The target was a DUF3052 domain-containing protein from the Terrabacteria group, or possibly one domain of it: MADAWKKLMLHKAKRPLALNVPGGDYEKLLGSLPEGSVVETEPTGENGAYDFVHLFVTSVAELEEKGPLALAAIQHDGVLWFSYPKKTSKIKTDINRDAGWKIVRAAGYEAVTQVAIDETWSALRFRPASAIPTLTRSFTND

The starting design was a helical minibinder of 93 residues: QEEVEELLKEFESLFERFAKEIRRLRRRSRGRSGGAKEKIEKASELLHAAYQDYYGAVAARLKGSSSSKERKDLRKIKELVRKIRREIEELQQ

Folding the sequences together gives this model.
Amino acid sequence: MADAWKKLMLHKAKRPLALNVPGGDYEKLLGSLPEGSVVETEPTGENGAYDFVHLFVTSVAELEEKGPLALAAIQHDGVLWFSYPKKTSKIKTDINRDAGWKIVRAAGYEAVTQVAIDETWSALRFRPASAIPTLTRSFTND
Amino acid sequence: QEEVEELLKEFESLFERFAKEIRRLRRRSRGRSGGAKEKIEKASELLHAAYQDYYGAVAARLKGSSSSKERKDLRKIKELVRKIRREIEELQQ
Repeated sequence: MADAWKKLMLHKAKRPLALNVPGGDYEKLLGSLPEGSVVETEPTGENGAYDFVHLFVTSVAELEEKGPLALAAIQHDGVLWFSYPKKTSKIKTDINRDAGWKIVRAAGYEAVTQVAIDETWSALRFRPASAIPTLTRSFTND
Repeated sequence: QEEVEELLKEFESLFERFAKEIRRLRRRSRGRSGGAKEKIEKASELLHAAYQDYYGAVAARLKGSSSSKERKDLRKIKELVRKIRREIEELQQ
């Protein structure tokens, strides 16, 4: 199995932030972290201070409540992930790959990549639309 | 305070209208000069910055933080709104 943190590009992050992590332990959720990684769990400093932000949500309501923390914290075209429950999980949700992202898209972002973290959680990467050479409606799993 | 809450609601509504108008202008600018496209993208970049400062203000309220950062973010947002409005108005004429 490929390490989850590689799929998330966490090894490239200088100041990563993980928000609302299931169980409260990001390393446990991912199985491991890159050597020397220190992942913060509460944002500090000015807007845009983090080059990697990963927020976990289970509903649109939770995304609207907590999304502002992630969107304020992420630097321009930093690595921005939102995780939501997979359809095959036991967790009820109104979010999927194509639905629920109004506040993220309103802020000028578009989804570019989806990866699976485990049997429960998907992660969807967003980038500023201006930073994407070609916009697409869907992703490839290459 | 309630005054800040009302202002944030007004910004959110205004940002949604700006986003819709920018999308409309992009569709209408297809095949037009590069000057119009540059102003549209500038408006989009300004709106992105405004959203970040807005979310910064919202996040500060969620944490129960001091009003100093909140006030700084609100001032930045007001200036960005003026710039966005100007870019959009120039494109509509």

The site included a helical surface of the target formed by P68, L69, L71, A72, I103, A106 and A107, flanked by Y109 on a strand and N47 on a loop. The binder laid its second helix across this surface and reached the loop with its third. All structures and changes in binding described here were computed, and none was measured in the laboratory.

The first step was G56→H + K69→Q. Binder G56, in the second helix, grazed target N47 and A72, while binder K69, in the third, hydrogen-bonded to N47. The variant was predicted to lose much of its affinity. It had no reliable pose, so crowding by histidine and loss of the lysine's bond were both only possible explanations.

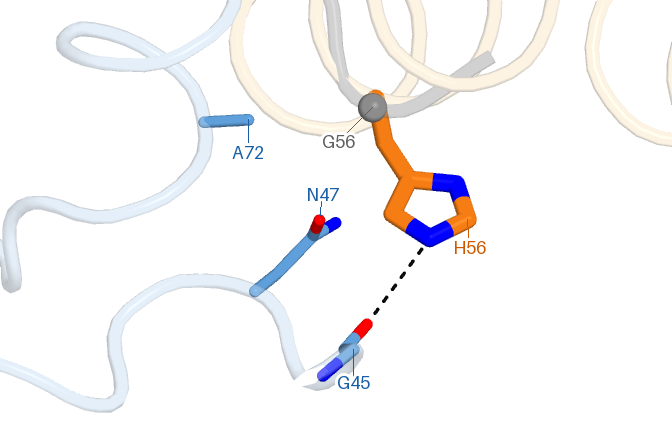
G56→H near target G45, N47 and A72, with the old side chain in gray, the new one in orange and target residues in blue. These views use one predicted model apiece and draw its polar contacts as dashes; the discussion ignores those that don't recur across predictions.

K69→V changed that same lysine alone, again in the starting design. Carrying it, the binder was predicted to be weaker than the running best. Its placement was uncertain, but valine's short side chain cannot form a hydrogen bond, which suggested that the lysine's link to target N47 was useful.

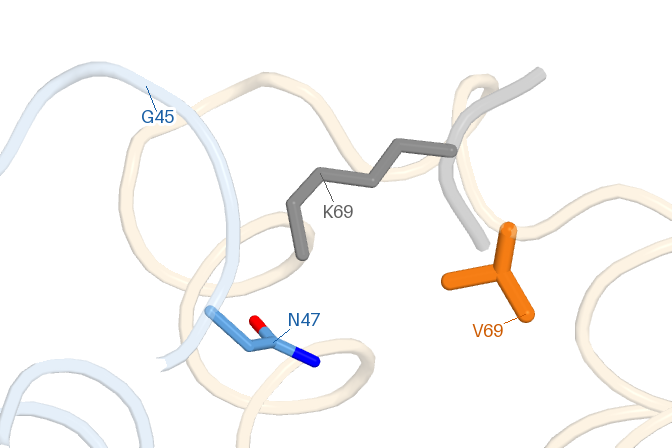
K69→V near target G45 and N47, with the variant laid onto the earlier design's pose.

Next came Y55→W + D73→V. Binder Y55, in the second helix, rested against target P68, L71 and A72 and hydrogen-bonded to the backbone of I103; binder D73, in the third, bonded to target N47. The variant performed worse than the running best in the prediction, and no dependable pose emerged. Tryptophan may have been too bulky, or the aspartate's bond may have been missed.

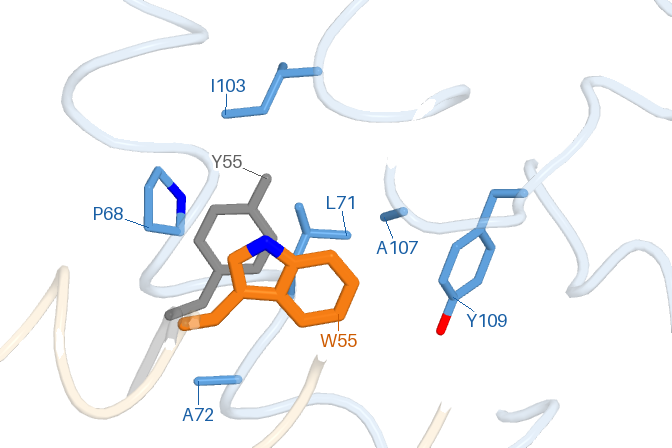
Y55→W among target P68, L71, A72, I103, A107 and Y109.

Y55→F removed only the hydroxyl that bonded to the backbone of target I103. Predicted binding went up, and the variant became the running best. Phenylalanine kept the contacts with target P68, L71 and A72 and also packed against I103 and A107. This largely nonpolar pocket apparently suited a plain ring better than one with a polar tip, which must shed water to be buried.

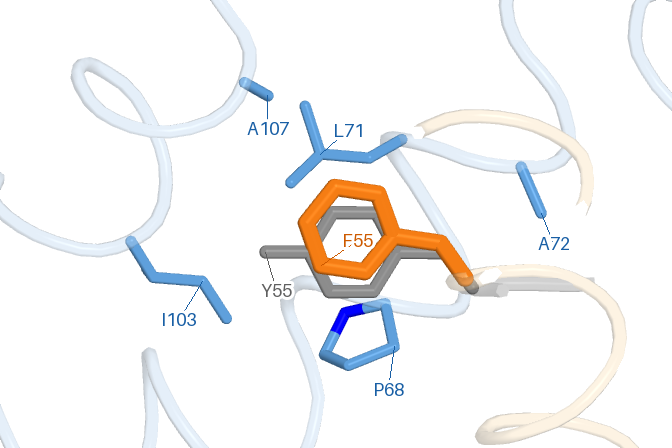
Y55→F among target P68, L71, A72, I103 and A107.

R27→L altered a position in the binder's first helix that had no consistent contact with the target. By the model's reckoning, the variant was about as good a binder as the running best. Leucine found no partner either, and the substitution was not kept.

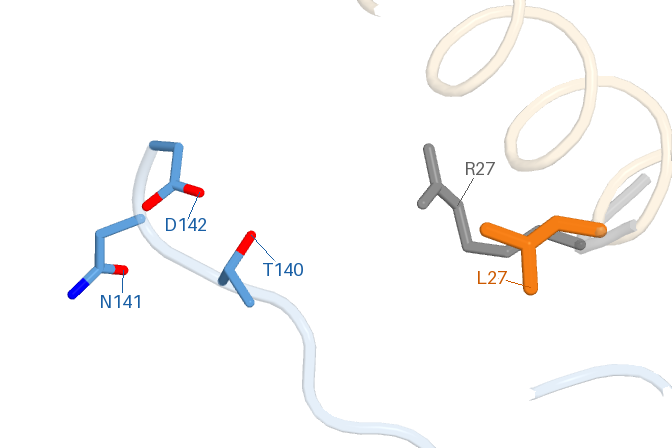
R27→L with target T140, N141 and D142.

D53→L + K63→F replaced two charged residues in the second helix. Binder D53 hydrogen-bonded to target N47, and binder K63 lay against target L69. The variant was expected to lose affinity. Phenylalanine reached target P43 as well as L69, but leucine only brushed N47, and binder Q52 lost its packing on N47 and its bonds to the backbone of target L71 and A72. The polar losses may have outweighed the added packing.

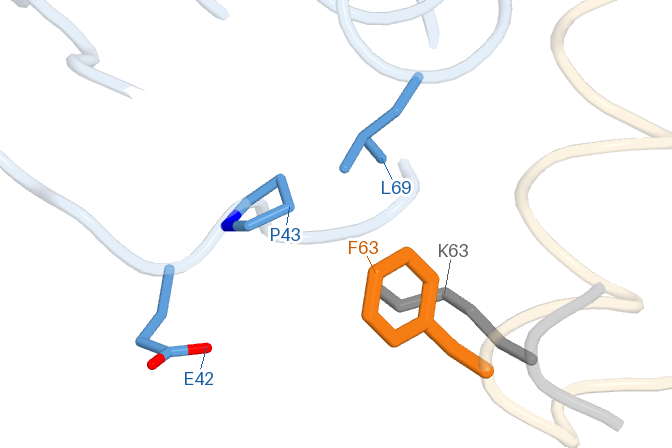
K63→F near target E42, P43 and L69.

L62→M lengthened a second-helix side chain that made only glancing contact with target E65. Carrying it, the binder was predicted to be little different from the running best. Methionine did pack against E65, but a nonpolar contact with a charged residue evidently offered little, and leucine stayed.

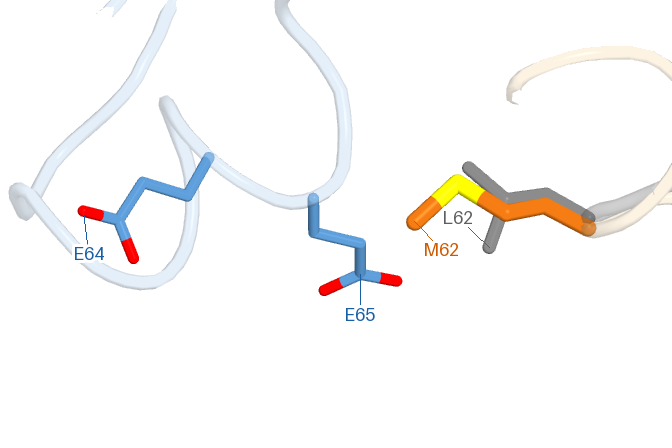
L62→M near target E64 and E65.

R30→L fell in a binder loop, where the arginine had no lasting hold on the target. The variant performed on par with the running best in the model. Leucine also stayed clear of the interface, which probably explained the indifference, and it was not adopted.

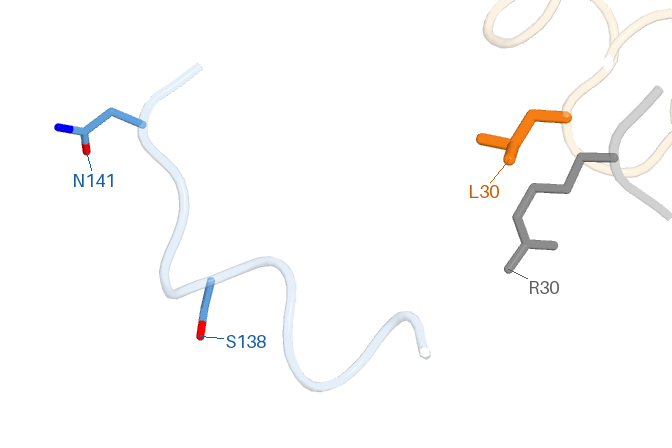
R30→L with target S138 and N141.

H48→F + A59→M changed two well-separated positions on the second helix. Binder H48 hydrogen-bonded to the backbone of target A107 and packed against Y109 and P128, while binder A59 touched target L69. Predicted binding fell steeply, and the binder could not be placed with confidence. Phenylalanine could not supply the histidine's bond, and methionine may not have fitted the space of an alanine, but the step did not separate the two effects.

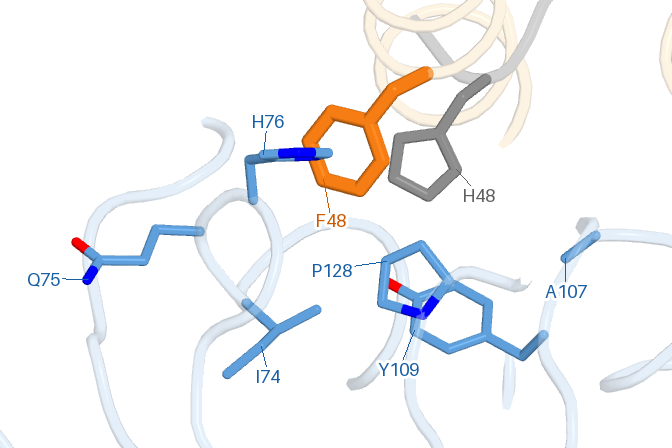
H48→F near target I74, Q75, H76, A107, Y109 and P128.

F55→M exchanged the ring seated among target P68, L71, A72, I103 and A107 for a flexible chain. By the model's reckoning, this was a far weaker binder than the running best. Methionine no longer reached I103 or A107. Although binder L62 gained contact with target E65, binder H48 and Q52 lost their bonds to the backbone of target A107 and L71, respectively. A rigid ring filling the pocket seemed to steady the neighboring contacts too.

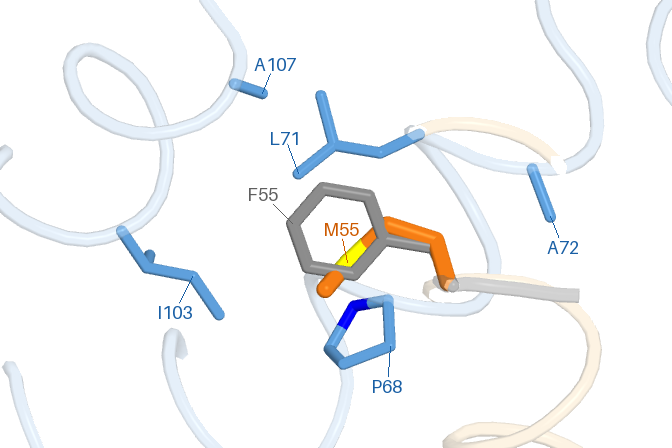
F55→M among target P68, L71, A72, I103 and A107.

R30→P + V58→I paired the noncontacting loop arginine with a second-helix valine that leaned on target P68. The variant was predicted to lose affinity. Isoleucine still touched P68 and proline stayed off the target, but the pose shifted, and binder Q52 lost its packing on target N47 and its bond to the backbone of A72. Either the added bulk or a stiffened loop could have moved the binder.

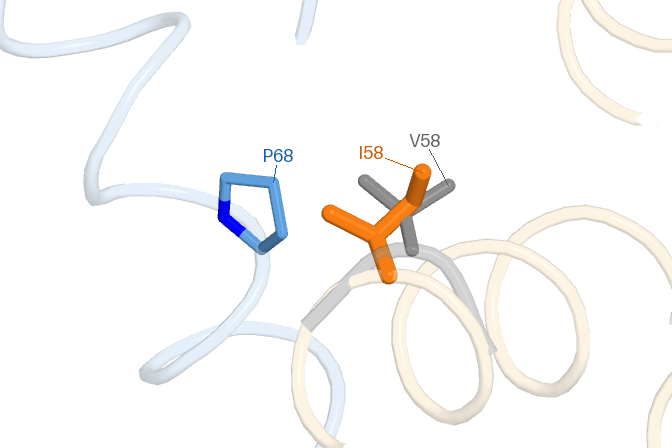
V58→I beside target P68.

In K63→L + D73→Y, the binder's lysine had lain against target L69, while its aspartate by now scarcely reached target N47. Carrying both substitutions, the binder was predicted to be far stronger, and it became the running best. Leucine packed against target P43 and L69. Tyrosine packed against N47 and hydrogen-bonded to its side chain and to the backbone of G45 and N47. Binder L62 also gained contact with target L69, and binder Q52 traded packing on N47 for a bond from its own backbone. Better nonpolar cover and a longer reach to the loop could both have contributed.

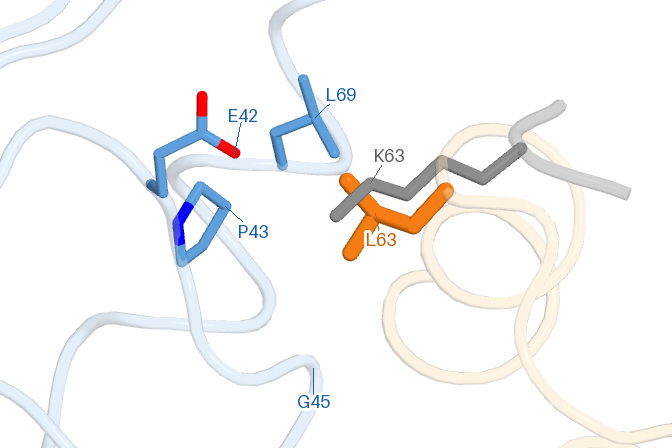
K63→L near target E42, P43, G45 and L69.

Q52→F replaced a second-helix glutamine that bonded to the backbone of target L71, A72 and I74 and, through its own backbone, to N47. The variant performed worse than the running best in the prediction. Phenylalanine kept the bond to N47 and packed against N47 and A72, but the other bonds vanished, as did those from binder D53 to target N47 and from binder Y73 to target G45. Packing was apparently a poor replacement for an amide that satisfied the target's backbone.

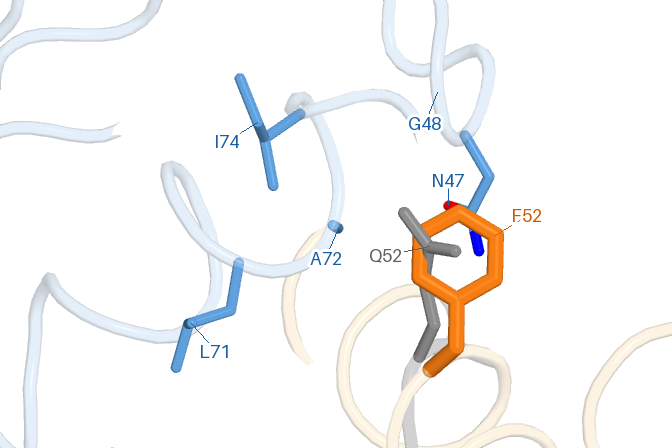
Q52→F among target N47, G48, L71, A72 and I74.

D53→L was then tried alone, removing the aspartate that hydrogen-bonded to target N47. Predicted binding went down relative to the running best. Leucine again made only faint contact with N47, which suggested that the position needed a polar partner for the asparagine. This substitution could therefore have accounted for the earlier loss alongside K63→F.

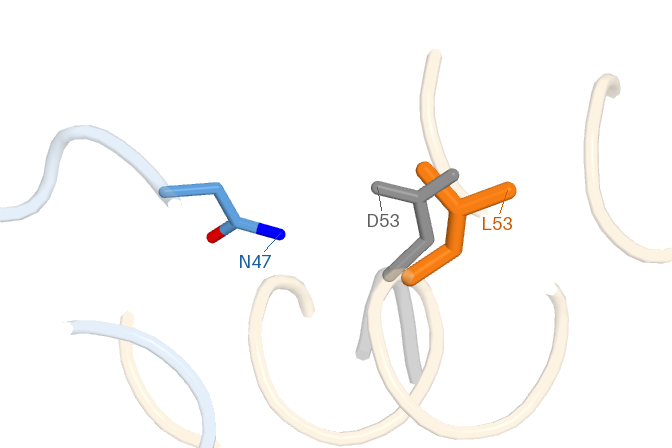
D53→L beside target N47.

G35→R + Y51→W enlarged two second-helix residues. Binder G35 had no regular contact with the target, and binder Y51 lay on target A106 and A107. By the model's reckoning, the variant was a stronger binder, and it became the running best. Tryptophan kept that packing and added a hydrogen bond to the backbone of A106, presumably through its ring NH. Arginine stayed away from the target but may have stabilized the helix, so neither substitution could take sole credit.

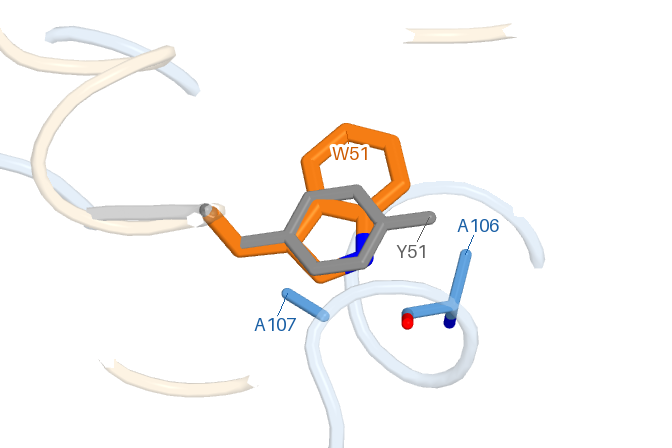
Y51→W beside target A106 and A107.

L47→H changed a leucine in the binder's second helix that did not steadily touch the target. The variant was expected to lose affinity and was set aside. Histidine made no steady contact either, so the contacts did not explain the loss.

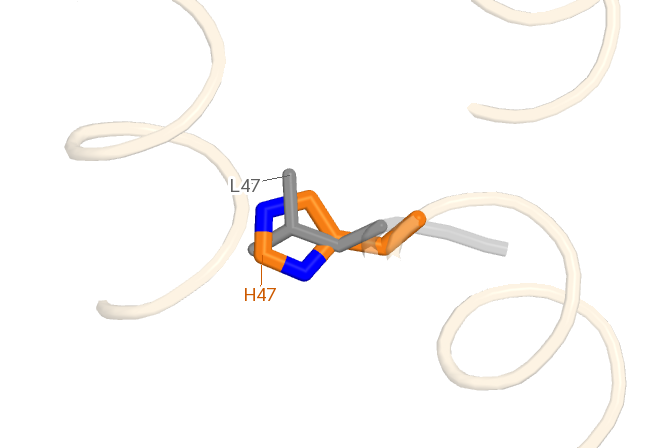
L47→H on the binder, with no target residue close enough to be drawn.

The best design overall carried G35→R + Y51→W + Y55→F + K63→L + D73→Y. It was predicted to bind far better than the starting design, with a confidently modelled interface, and had this sequence: QEEVEELLKEFESLFERFAKEIRRLRRRSRGRSGRAKEKIEKASELLHAAWQDYFGAVAARLLGSSSSKERKYLRKIKELVRKIRREIEELQQ

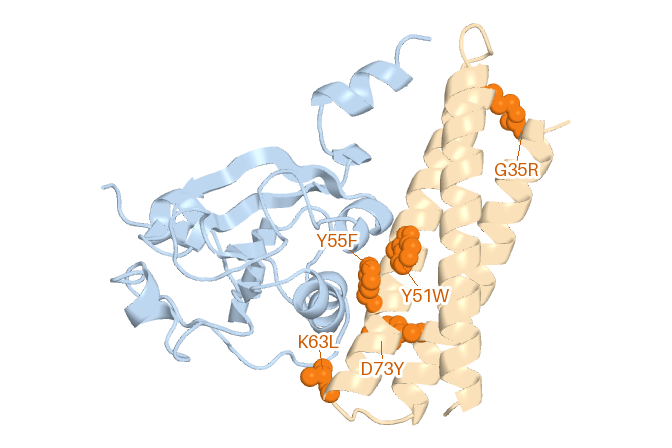
The final complex, with the target in pale blue, the binder in pale orange and side chains that differ from the start as orange spheres.

For this target, the predictions favored a helix that combined fitted nonpolar packing with hydrogen bonds to the target's backbone. Binder position 55 did best with phenylalanine in the pocket between target P68 and A107, position 52 with glutamine for the backbone of target L71, A72 and I74, and position 53 with aspartate for target N47. Binder W51 over target A106 and A107, L63 against target P43 and L69, and Y73 along the N47 loop were also favored, although each arrived as half of a pair. Binder H48 and the compact G56, V58 and A59 appeared worth keeping, on similarly paired evidence.

The predictions disfavored methionine or a tyrosine hydroxyl at binder position 55 and nonpolar replacements for binder Q52 and D53. They also favored leaving binder K69 and L47 unchanged, though neither made a steady contact in the final complex. Leucine at binder positions 27 and 30, or methionine at 62, offered no predicted gain.